A nanobody against an ArnR1-like winged helix-turn-helix protein

A lysine on one of the target's helices offers a binder both a positively charged tip and a long hydrocarbon stem. Around it lie hydrophobic side chains and several acidic ones. The target is an ArnR1-like winged helix-turn-helix domain-containing protein from a Candidatus Lokiarchaeota archaeon, and the binder is a nanobody. Every structure and binding effect here is predicted by computer, not measured.

Target sequence: MEKTAHDPSEKDKETLLSFRYLLGEMGIQMLVAIYRGANTKTAIQLLSGVPMSCVIGRLPVLLNLNLVYQTQEEYHVTEKGIQFLKVTDQD

Starting nanobody: DVQLQASGGGSVQAGGSLRLSCVASQNIDSFWLMGWYRQVPGSQRERVALILYDDPDYAGSVEGRFTISRDNAKNSIYLQMNNLKPEDSAVYYCRARGSGAYWGQGTQVTVSS

Predicted complex (target, then binder):
């Protein structure tokens, strides 16, 4: 197999891994809950176990990093968010 | 605390098949990500296959040949490895991520040409 220029997919994965430090464990747990179908703040709290005050504080971070999007007051995981969950384990 | 027991490794000729198993010491419903990595001496551990609940993801080098599966009733994940090649020879490690992250013991896969 040829070893040439850096794969853009690999560079994107390194960038995504750095988000672990911005999100912390609570942000990751919330993202997992949204992936599982929690689409309101209350559903995110219940499924993630994260206290509501932390849900409220962390949602802007998830939105700003484009790991989550909001439409018609519902939260949904982005494709970038799914990739983040798959790569967060590559220490 | 959580233990992952990998098994099913062995020696096989090129073109052959093996099935790896990883059994957790507890219910795996809480592990949102599980999978397999492999490592040859002198190299970094590399992703082979991961499963985000029921959504698998494969390294390009194994796609179409390997299949990851998950059986929550048996607290297990599996890796069916078909059409094995010498370059698949490595120690294979099971991985689980939930509230914590855990590695299993490796199982050696050796593919002879």
């Amino acid at each position: 197999m040829e070893k040439t220029a850096h794969d853009p997919s690999e560079k994107d994965k390194e960038t995504l891994l750095s988000f672990r430090y911005l999100l912390g464990e609570m942000g990751i747990q919330m993202l997992v809950a949204i992936y599982r179908g929690a689409n309101t703040k209350t559903a995110i709290q219940l499924l993630s176990g994260v206290p509501m005050s932390c849900v409220i504080g962390r949602l802007p971070v998830l939105l700003n990093l484009n790991l989550v999007y909001q439409t018609q007051e519902e939260y949904h995981v982005t494709e970038k968010g799914i990739q983040f969950l798959k790569v967060t384990d590559q220490d | 605390d959580v233990q992952l027991q990998a098994s099913g490794g062995g020696s096989v000729q090129a073109g052959g098949s093996l099935r790896l198993s990883c059994v957790a010491s507890q219910n795996i419903d809480s592990f949102w990500l599980m999978g397999w990595y492999r490592q040859v001496p002198g190299s970094q551990r590399e992703r082979v296959a991961l499963i985000l609940y029921d959504d698998p993801d494969y390294a390009g080098s194994v796609e179409g040949r390997f299949t990851i599966s998950r059986d929550n009733a048996k607290n297990s994940i599996y890796l069916q490895m078909n059409n094995l090649k010498p370059e698949d020879s490595a120690v294979y490690y099971c991985r689980a991520r939930g509230s914590g992250a855990y590695w299993g013991q490796g199982t050696q896969v050796t593919v002879s040409s």

Numbering runs sequentially along each chain, without an antibody scheme, and the lysine is the target's Lys86. Each trial mutates the template, meaning the best nanobody so far.

Trial 1 is D57T, in CDR2, where the binder's Asp57 lies against target Lys86 and forms a salt bridge with it. The modelled interface improves greatly. Thr57 hydrogen-bonds to the lysine instead, and binder Trp32 gains a hydrogen bond to target Thr88. Binder Asp55 already pairs with Lys86, so a second acid may be less useful than a neutral polar group. D57T enters the template.

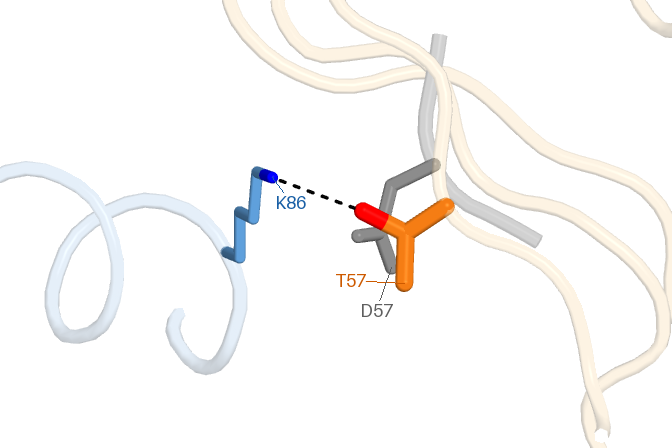
D57T beside target Lys86, with the old side chain gray, the new one orange and target residues blue. Throughout, dashed lines are the polar contacts of just the one model drawn; some don't hold up in repeat predictions, and the text doesn't count them.

Trial 2 combines L33H in CDR1 with L52M and Y53H in CDR2. Leu33 rests on target Lys86 and Asp89, Leu52 on target Tyr35, Leu85 and Lys86, and Tyr53 on target Val32, Tyr35 and Arg36. The modelled interface deteriorates sharply, with no reliable binding arrangement. Polar histidines may suit this packing poorly, but no single mutation can be blamed.

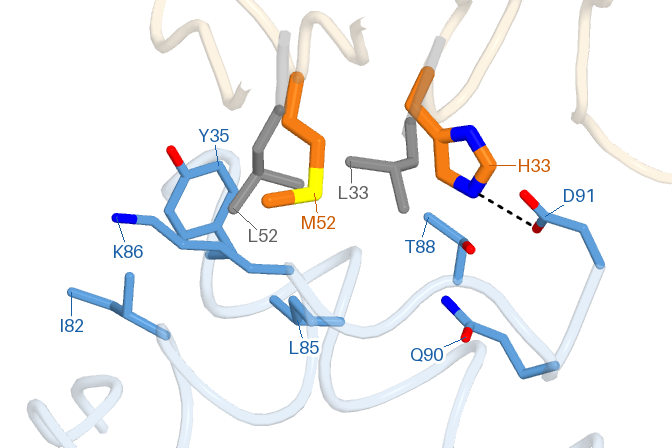
L52M and L33H, with target residues including Tyr35, Leu85 and Lys86.

Trial 3 makes Y53N along with R95P and R97Y in CDR3. Tyr53 covers target Val32, Tyr35 and Arg36. Arg95 and Arg97 form salt bridges with target Asp91 and Glu25, respectively, and also bond to the target's backbone. A large deterioration follows in the model, and the nanobody's placement becomes uncertain. Removing both positive charges from an acidic patch is a plausible contributor.

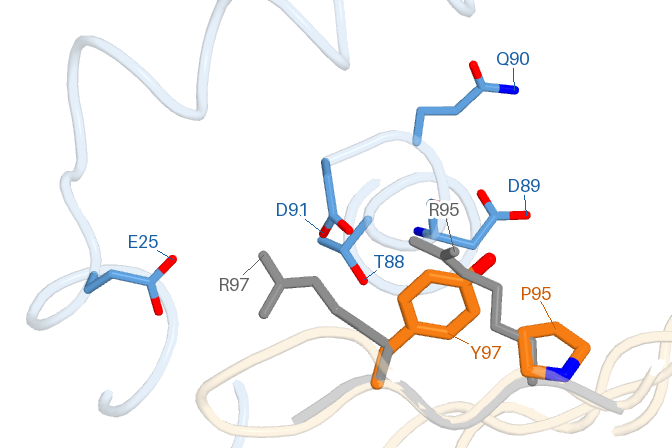
R97Y and R95P laid onto the template's pose, with target Glu25, Asp89 and Asp91 among the residues drawn.

Trial 4 tests L50S, at a CDR2 leucine that leans on target Asp89. The modelled interface deteriorates. Ser50 hydrogen-bonds to the backbone of target Lys86, but the packing on Asp89 goes, as do the hydrogen bonds from binder Trp32 and Thr57. Serine is probably too small to fill the space.

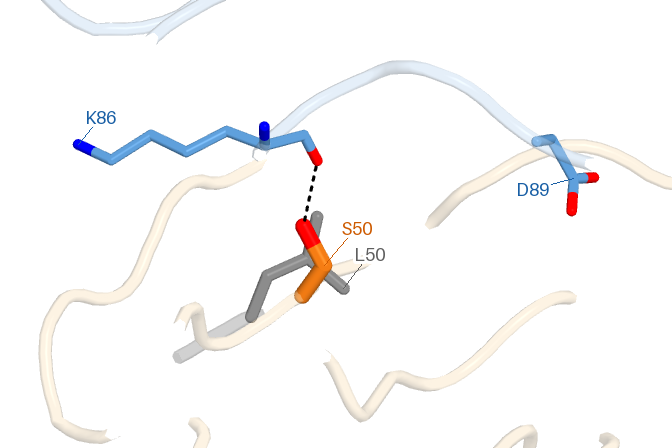
L50S near target Lys86 and Asp89.

Trial 5 pairs L33F with S99M. Leu33 sits against target Lys86 and Asp89, while Ser99 in CDR3 only grazes target Glu25 and Gln29. The modelled interface deteriorates badly, and no convincing complex emerges. Either larger side chain could be crowding the site.

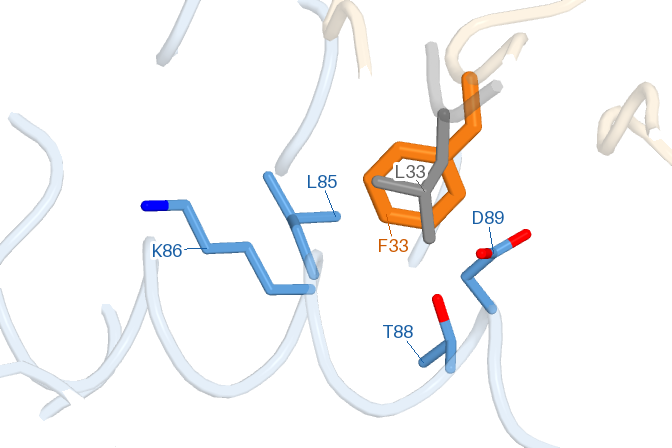
L33F with target Leu85, Lys86, Thr88 and Asp89.

Trial 6 uses Y53I to replace the ring lying across target Val32, Tyr35 and Arg36. In the model, the interface deteriorates. Ile53 keeps the latter two contacts but misses Val32, and binder Asp55 trades its salt bridge with target Lys86 for a hydrogen bond to Tyr35. A flat ring probably covers this surface better than a short, branched chain.

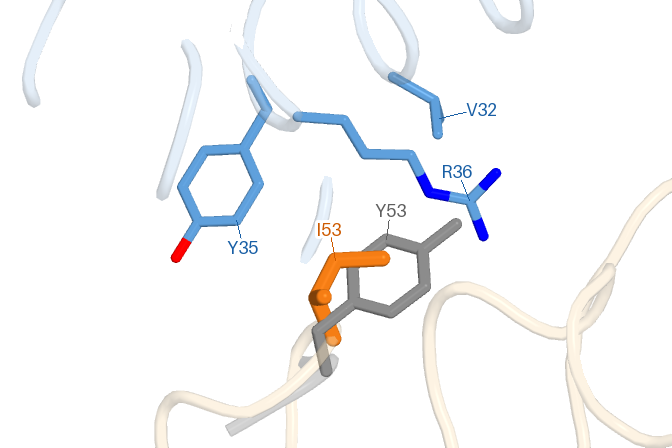
Y53I facing target Val32, Tyr35 and Arg36.

Trial 7 is D55Q, at the CDR2 aspartate that pairs with target Lys86. The modelled interface deteriorates severely, leaving no trustworthy pose. Glutamine is longer and uncharged, and with Thr57 in place, the lysine has probably lost its remaining acidic partner.

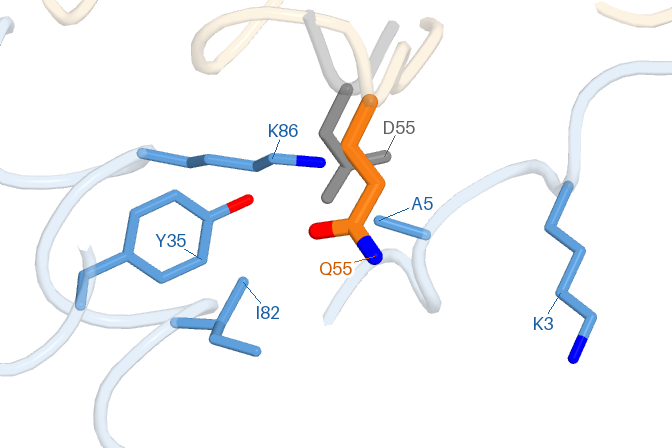
D55Q with target residues including Tyr35, Ile82 and Lys86.

Trial 8 makes D29G in CDR1, where Asp29 just brushes target Arg36. The modelled interface is essentially unchanged. Gly29 makes no lasting contact, suggesting that this side chain contributes little. The template keeps Asp29.

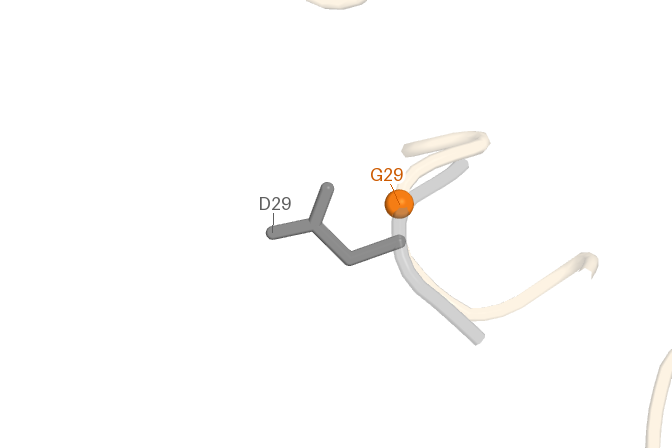
D29G, with no target residue near enough to draw.

Trial 9 brings together L33Y, L52G and Y53G. The original side chains cover the target from Val32 and Tyr35 across to Lys86 and Asp89. Here the modelled interface deteriorates greatly, and docking is unreliable. The glycines remove much of the packing surface and may loosen CDR2, although the added tyrosine could also interfere.

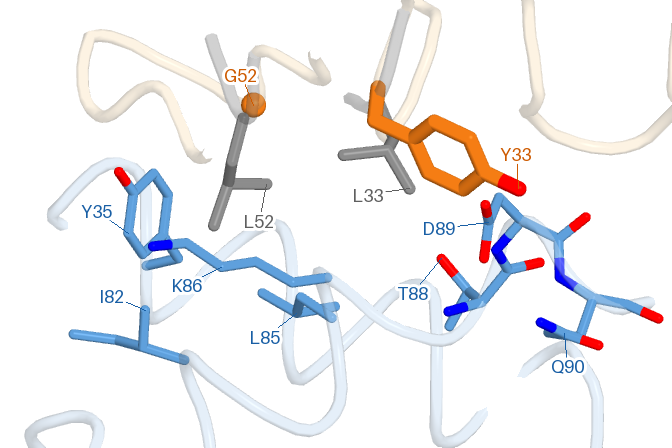
L33Y and L52G laid onto the template's pose, with target residues including Tyr35, Leu85 and Lys86.

Trial 10 tests L52V alone, shortening the leucine that nestles among target Tyr35, Leu85 and Lys86. The result is a steep deterioration of the modelled interface, with no dependable pose. Valine is also hydrophobic, so leucine's length and shape seem to be what this spot needs.

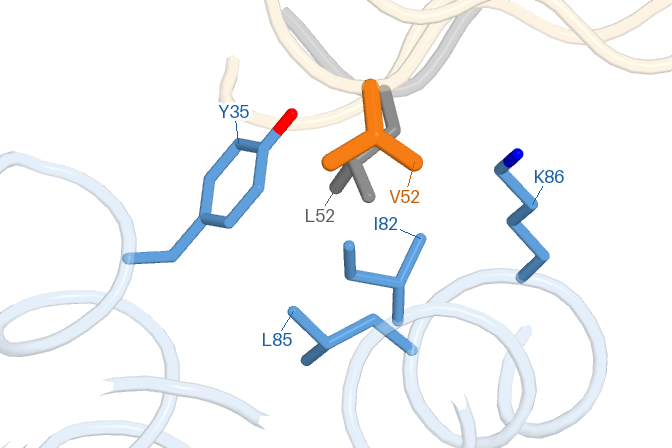
L52V among target Tyr35, Ile82, Leu85 and Lys86.

Trial 11 combines Y53L and P56K in CDR2. Tyr53 spans target Val32, Tyr35 and Arg36, and Pro56 lightly touches target Lys86. The modelled interface deteriorates markedly. Like isoleucine, Leu53 misses Val32, while Lys56 finds no steady partner. The missing ring, the lost rigidity of proline or a new positive charge near Lys86 could each contribute.

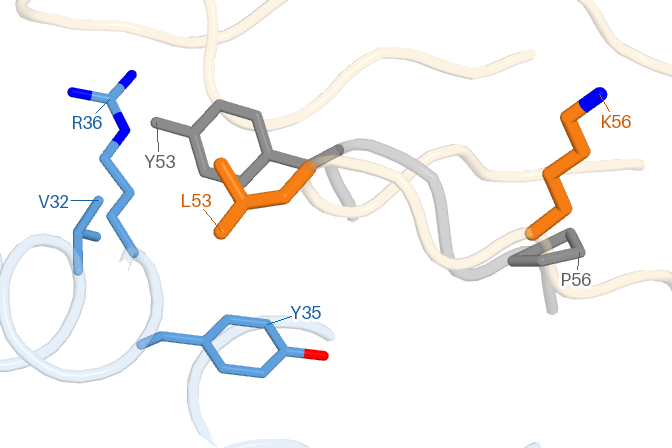
Y53L and P56K, with target Val32, Tyr35 and Arg36.

Trial 12 makes W32Y and L50K. Trp32 in CDR1 contacts target Ile28, Gln29 and Val32 and hydrogen-bonds to Thr88, while Leu50 rests on target Asp89. The modelled interface improves. Tyr32 retains Val32 and the Thr88 bond. Lys50 lies along Asp89, forms a salt bridge with it and bonds to the backbone of Lys86. The backbone of binder Gly98 also gains a hydrogen bond to target Gln29. Lysine plausibly preserves the packing that serine lost, though the credit cannot be divided. Both mutations join the template.

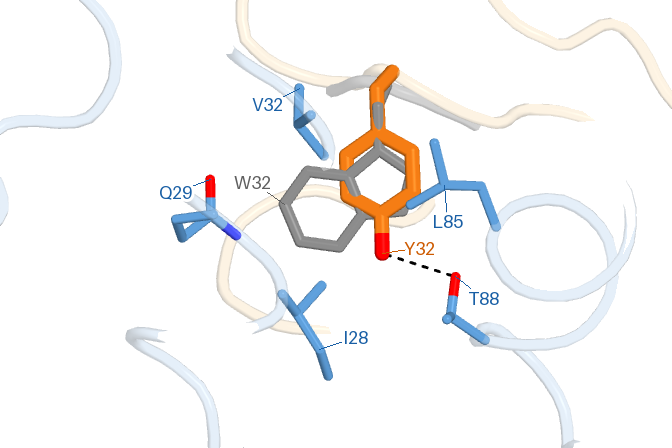
W32Y with target Ile28, Gln29, Val32, Leu85 and Thr88.

Trial 13 changes CDR3 with S99T and A101V. Ser99 skims target Glu25 and Gln29, and Ala101 has no regular contact. The modelled interface deteriorates. Thr99 still only skims those residues and Val101 brushes target Asp91, while binder Gly98 loses its bond to Gln29. The branched side chains may shift the loop.

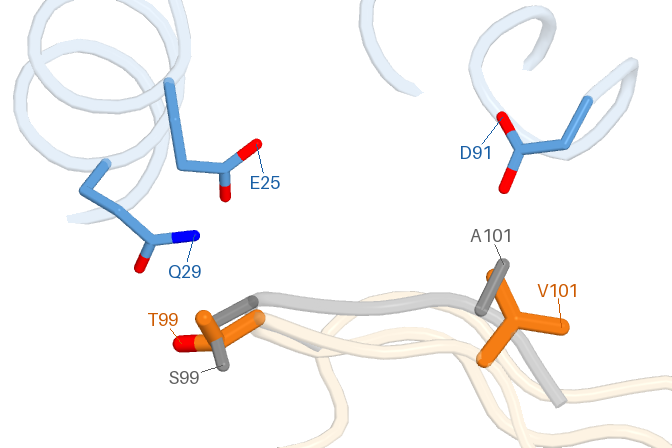
S99T and A101V near target Glu25, Gln29 and Asp91.

Trial 14 tries S99T and A101V together with Y53F. Ser99 and Ala101 are peripheral, and in this template Tyr53 touches target Tyr35 and Arg36. This time the modelled interface deteriorates steeply. Phe53 adds contact with target Val32, but the Gly98 bond is again absent. Comparison with trial 13 suggests that Y53F is unfavorable in this background, which its contacts do not explain.

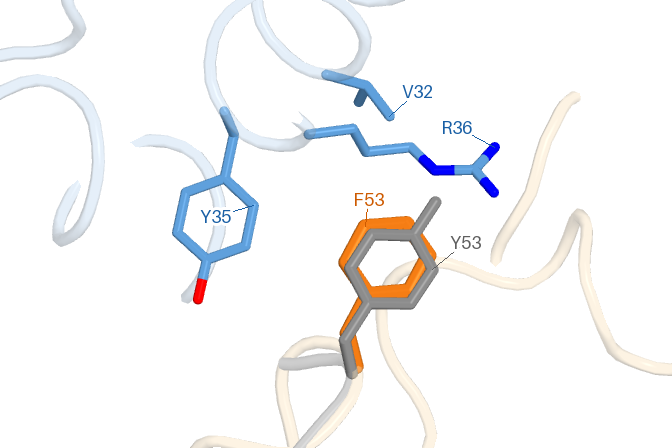
Y53F against target Val32, Tyr35 and Arg36.

Trial 15 introduces L33Y, D55N and G98Y. Leu33 contacts target Lys86 and Asp89, Asp55 pairs with Lys86, and Gly98 bonds to target Gln29. The modelled interface suffers a large deterioration, and no clear binding mode remains. Lost charge and added bulk are both possible causes.

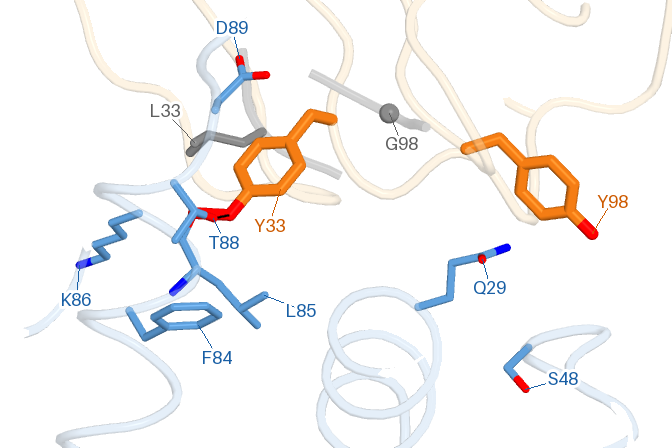
L33Y and G98Y, with target residues including Gln29, Lys86 and Asp89.

Trial 16 combines K50I, Y53F and A101V. Lys50 engages target Asp89 and the Lys86 backbone, Tyr53 lies on target Tyr35 and Arg36, and Ala101 has no steady partner. The modelled interface improves. Ile50 packs against Lys86 and Asp89, Phe53 reaches Val32, and Val101 grazes Asp91. Binder Tyr32 extends to target Ile28 and Leu85, and the Gly98 bond survives. Broader packing may outweigh the lost salt bridge. Since Y53F and A101V also appear in trial 14, having Ile50, keeping Ser99 or both seem to make the difference. All three mutations are carried forward.

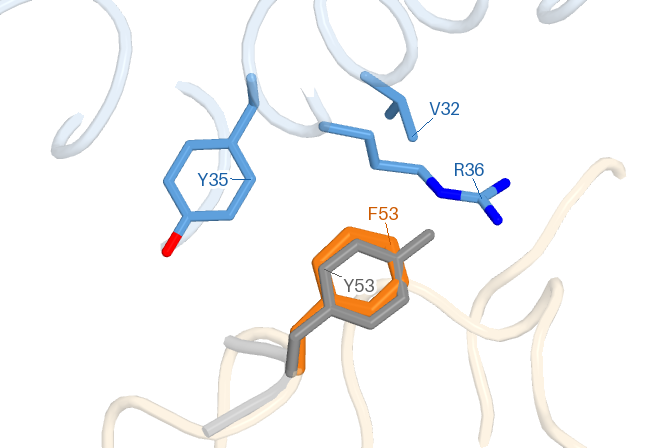
Y53F beside target Val32, Tyr35 and Arg36.

Trial 17 makes L52V, F53I and R95N. Leu52 and Phe53 cover the target around Tyr35, and Arg95 engages target Thr88, Asp89 and Asp91. The modelled interface deteriorates heavily. Val52 keeps leucine's partners, but Ile53 misses Val32 and Asn95 makes no stable contact. Shorter side chains probably loosen the fit, and Asp91 loses a neighboring positive charge.

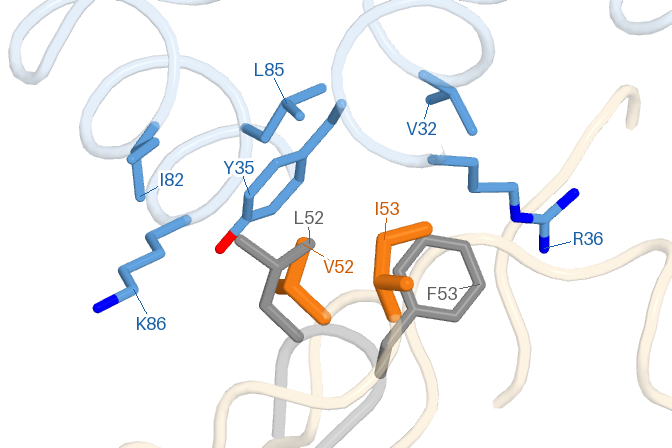
L52V and F53I, with target residues including Val32, Tyr35, Arg36 and Lys86.

Trial 18 tests D55N, Y58S and R95I. Asp55 and Arg95 form salt bridges with target Lys86 and Asp91, respectively, whereas Tyr58 has no consistent target contact. The modelled interface deteriorates drastically, and the pose becomes uncertain. Losing both charge pairs is a likely cause, though Tyr58 might also support the nanobody's own structure.

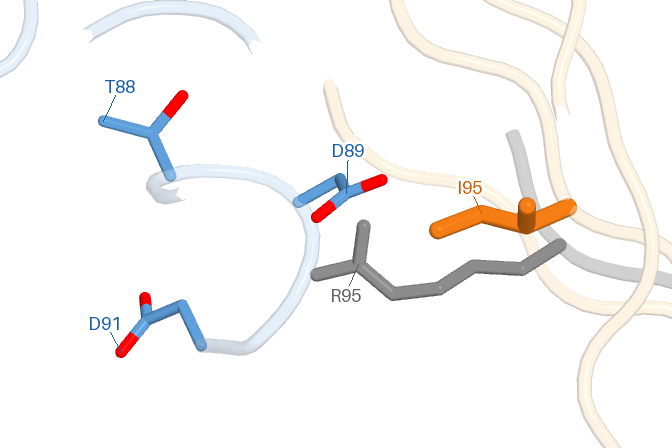
R95I near target Thr88, Asp89 and Asp91.

The best design overall comes from trial 16 and carries W32Y, L50I, Y53F, D57T and A101V. Its interface is confidently predicted and greatly improved over the starting model.

Final nanobody: DVQLQASGGGSVQAGGSLRLSCVASQNIDSFYLMGWYRQVPGSQRERVAIILFDDPTYAGSVEGRFTISRDNAKNSIYLQMNNLKPEDSAVYYCRARGSGVYWGQGTQVTVSS

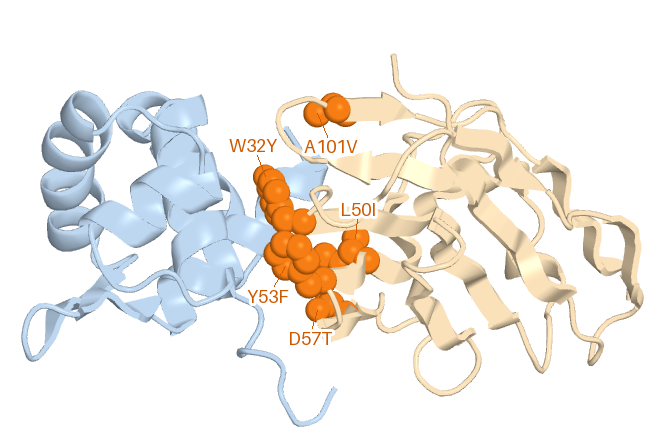
The whole final complex, with the target pale blue, the binder pale orange and side chains that differ from the start as orange spheres.

The predictions favor a binder that surrounds target Lys86 with an acid at position 55, a neutral hydrogen-bonding threonine at 57, and leucines at 33 and 52. They favor an aromatic ring at binder position 53, over target Val32, Tyr35 and Arg36, with the choice of tyrosine or phenylalanine depending on the other mutations. Another ring at 32 covers target Val32 and bonds to Thr88, while position 50 needs enough bulk to reach target Asp89. In CDR3, Arg95 and Arg97 meet the target's acidic Glu25 and Asp91, and the Gly98 backbone bonds to target Gln29.

The models argue against shortening the binder's side chains at 50 or 52, dropping the ring at 53, or neutralizing 55. Rings at 33, larger residues at 98 or 99, and removal of the CDR3 arginines also look risky, although that evidence comes only from combined mutations.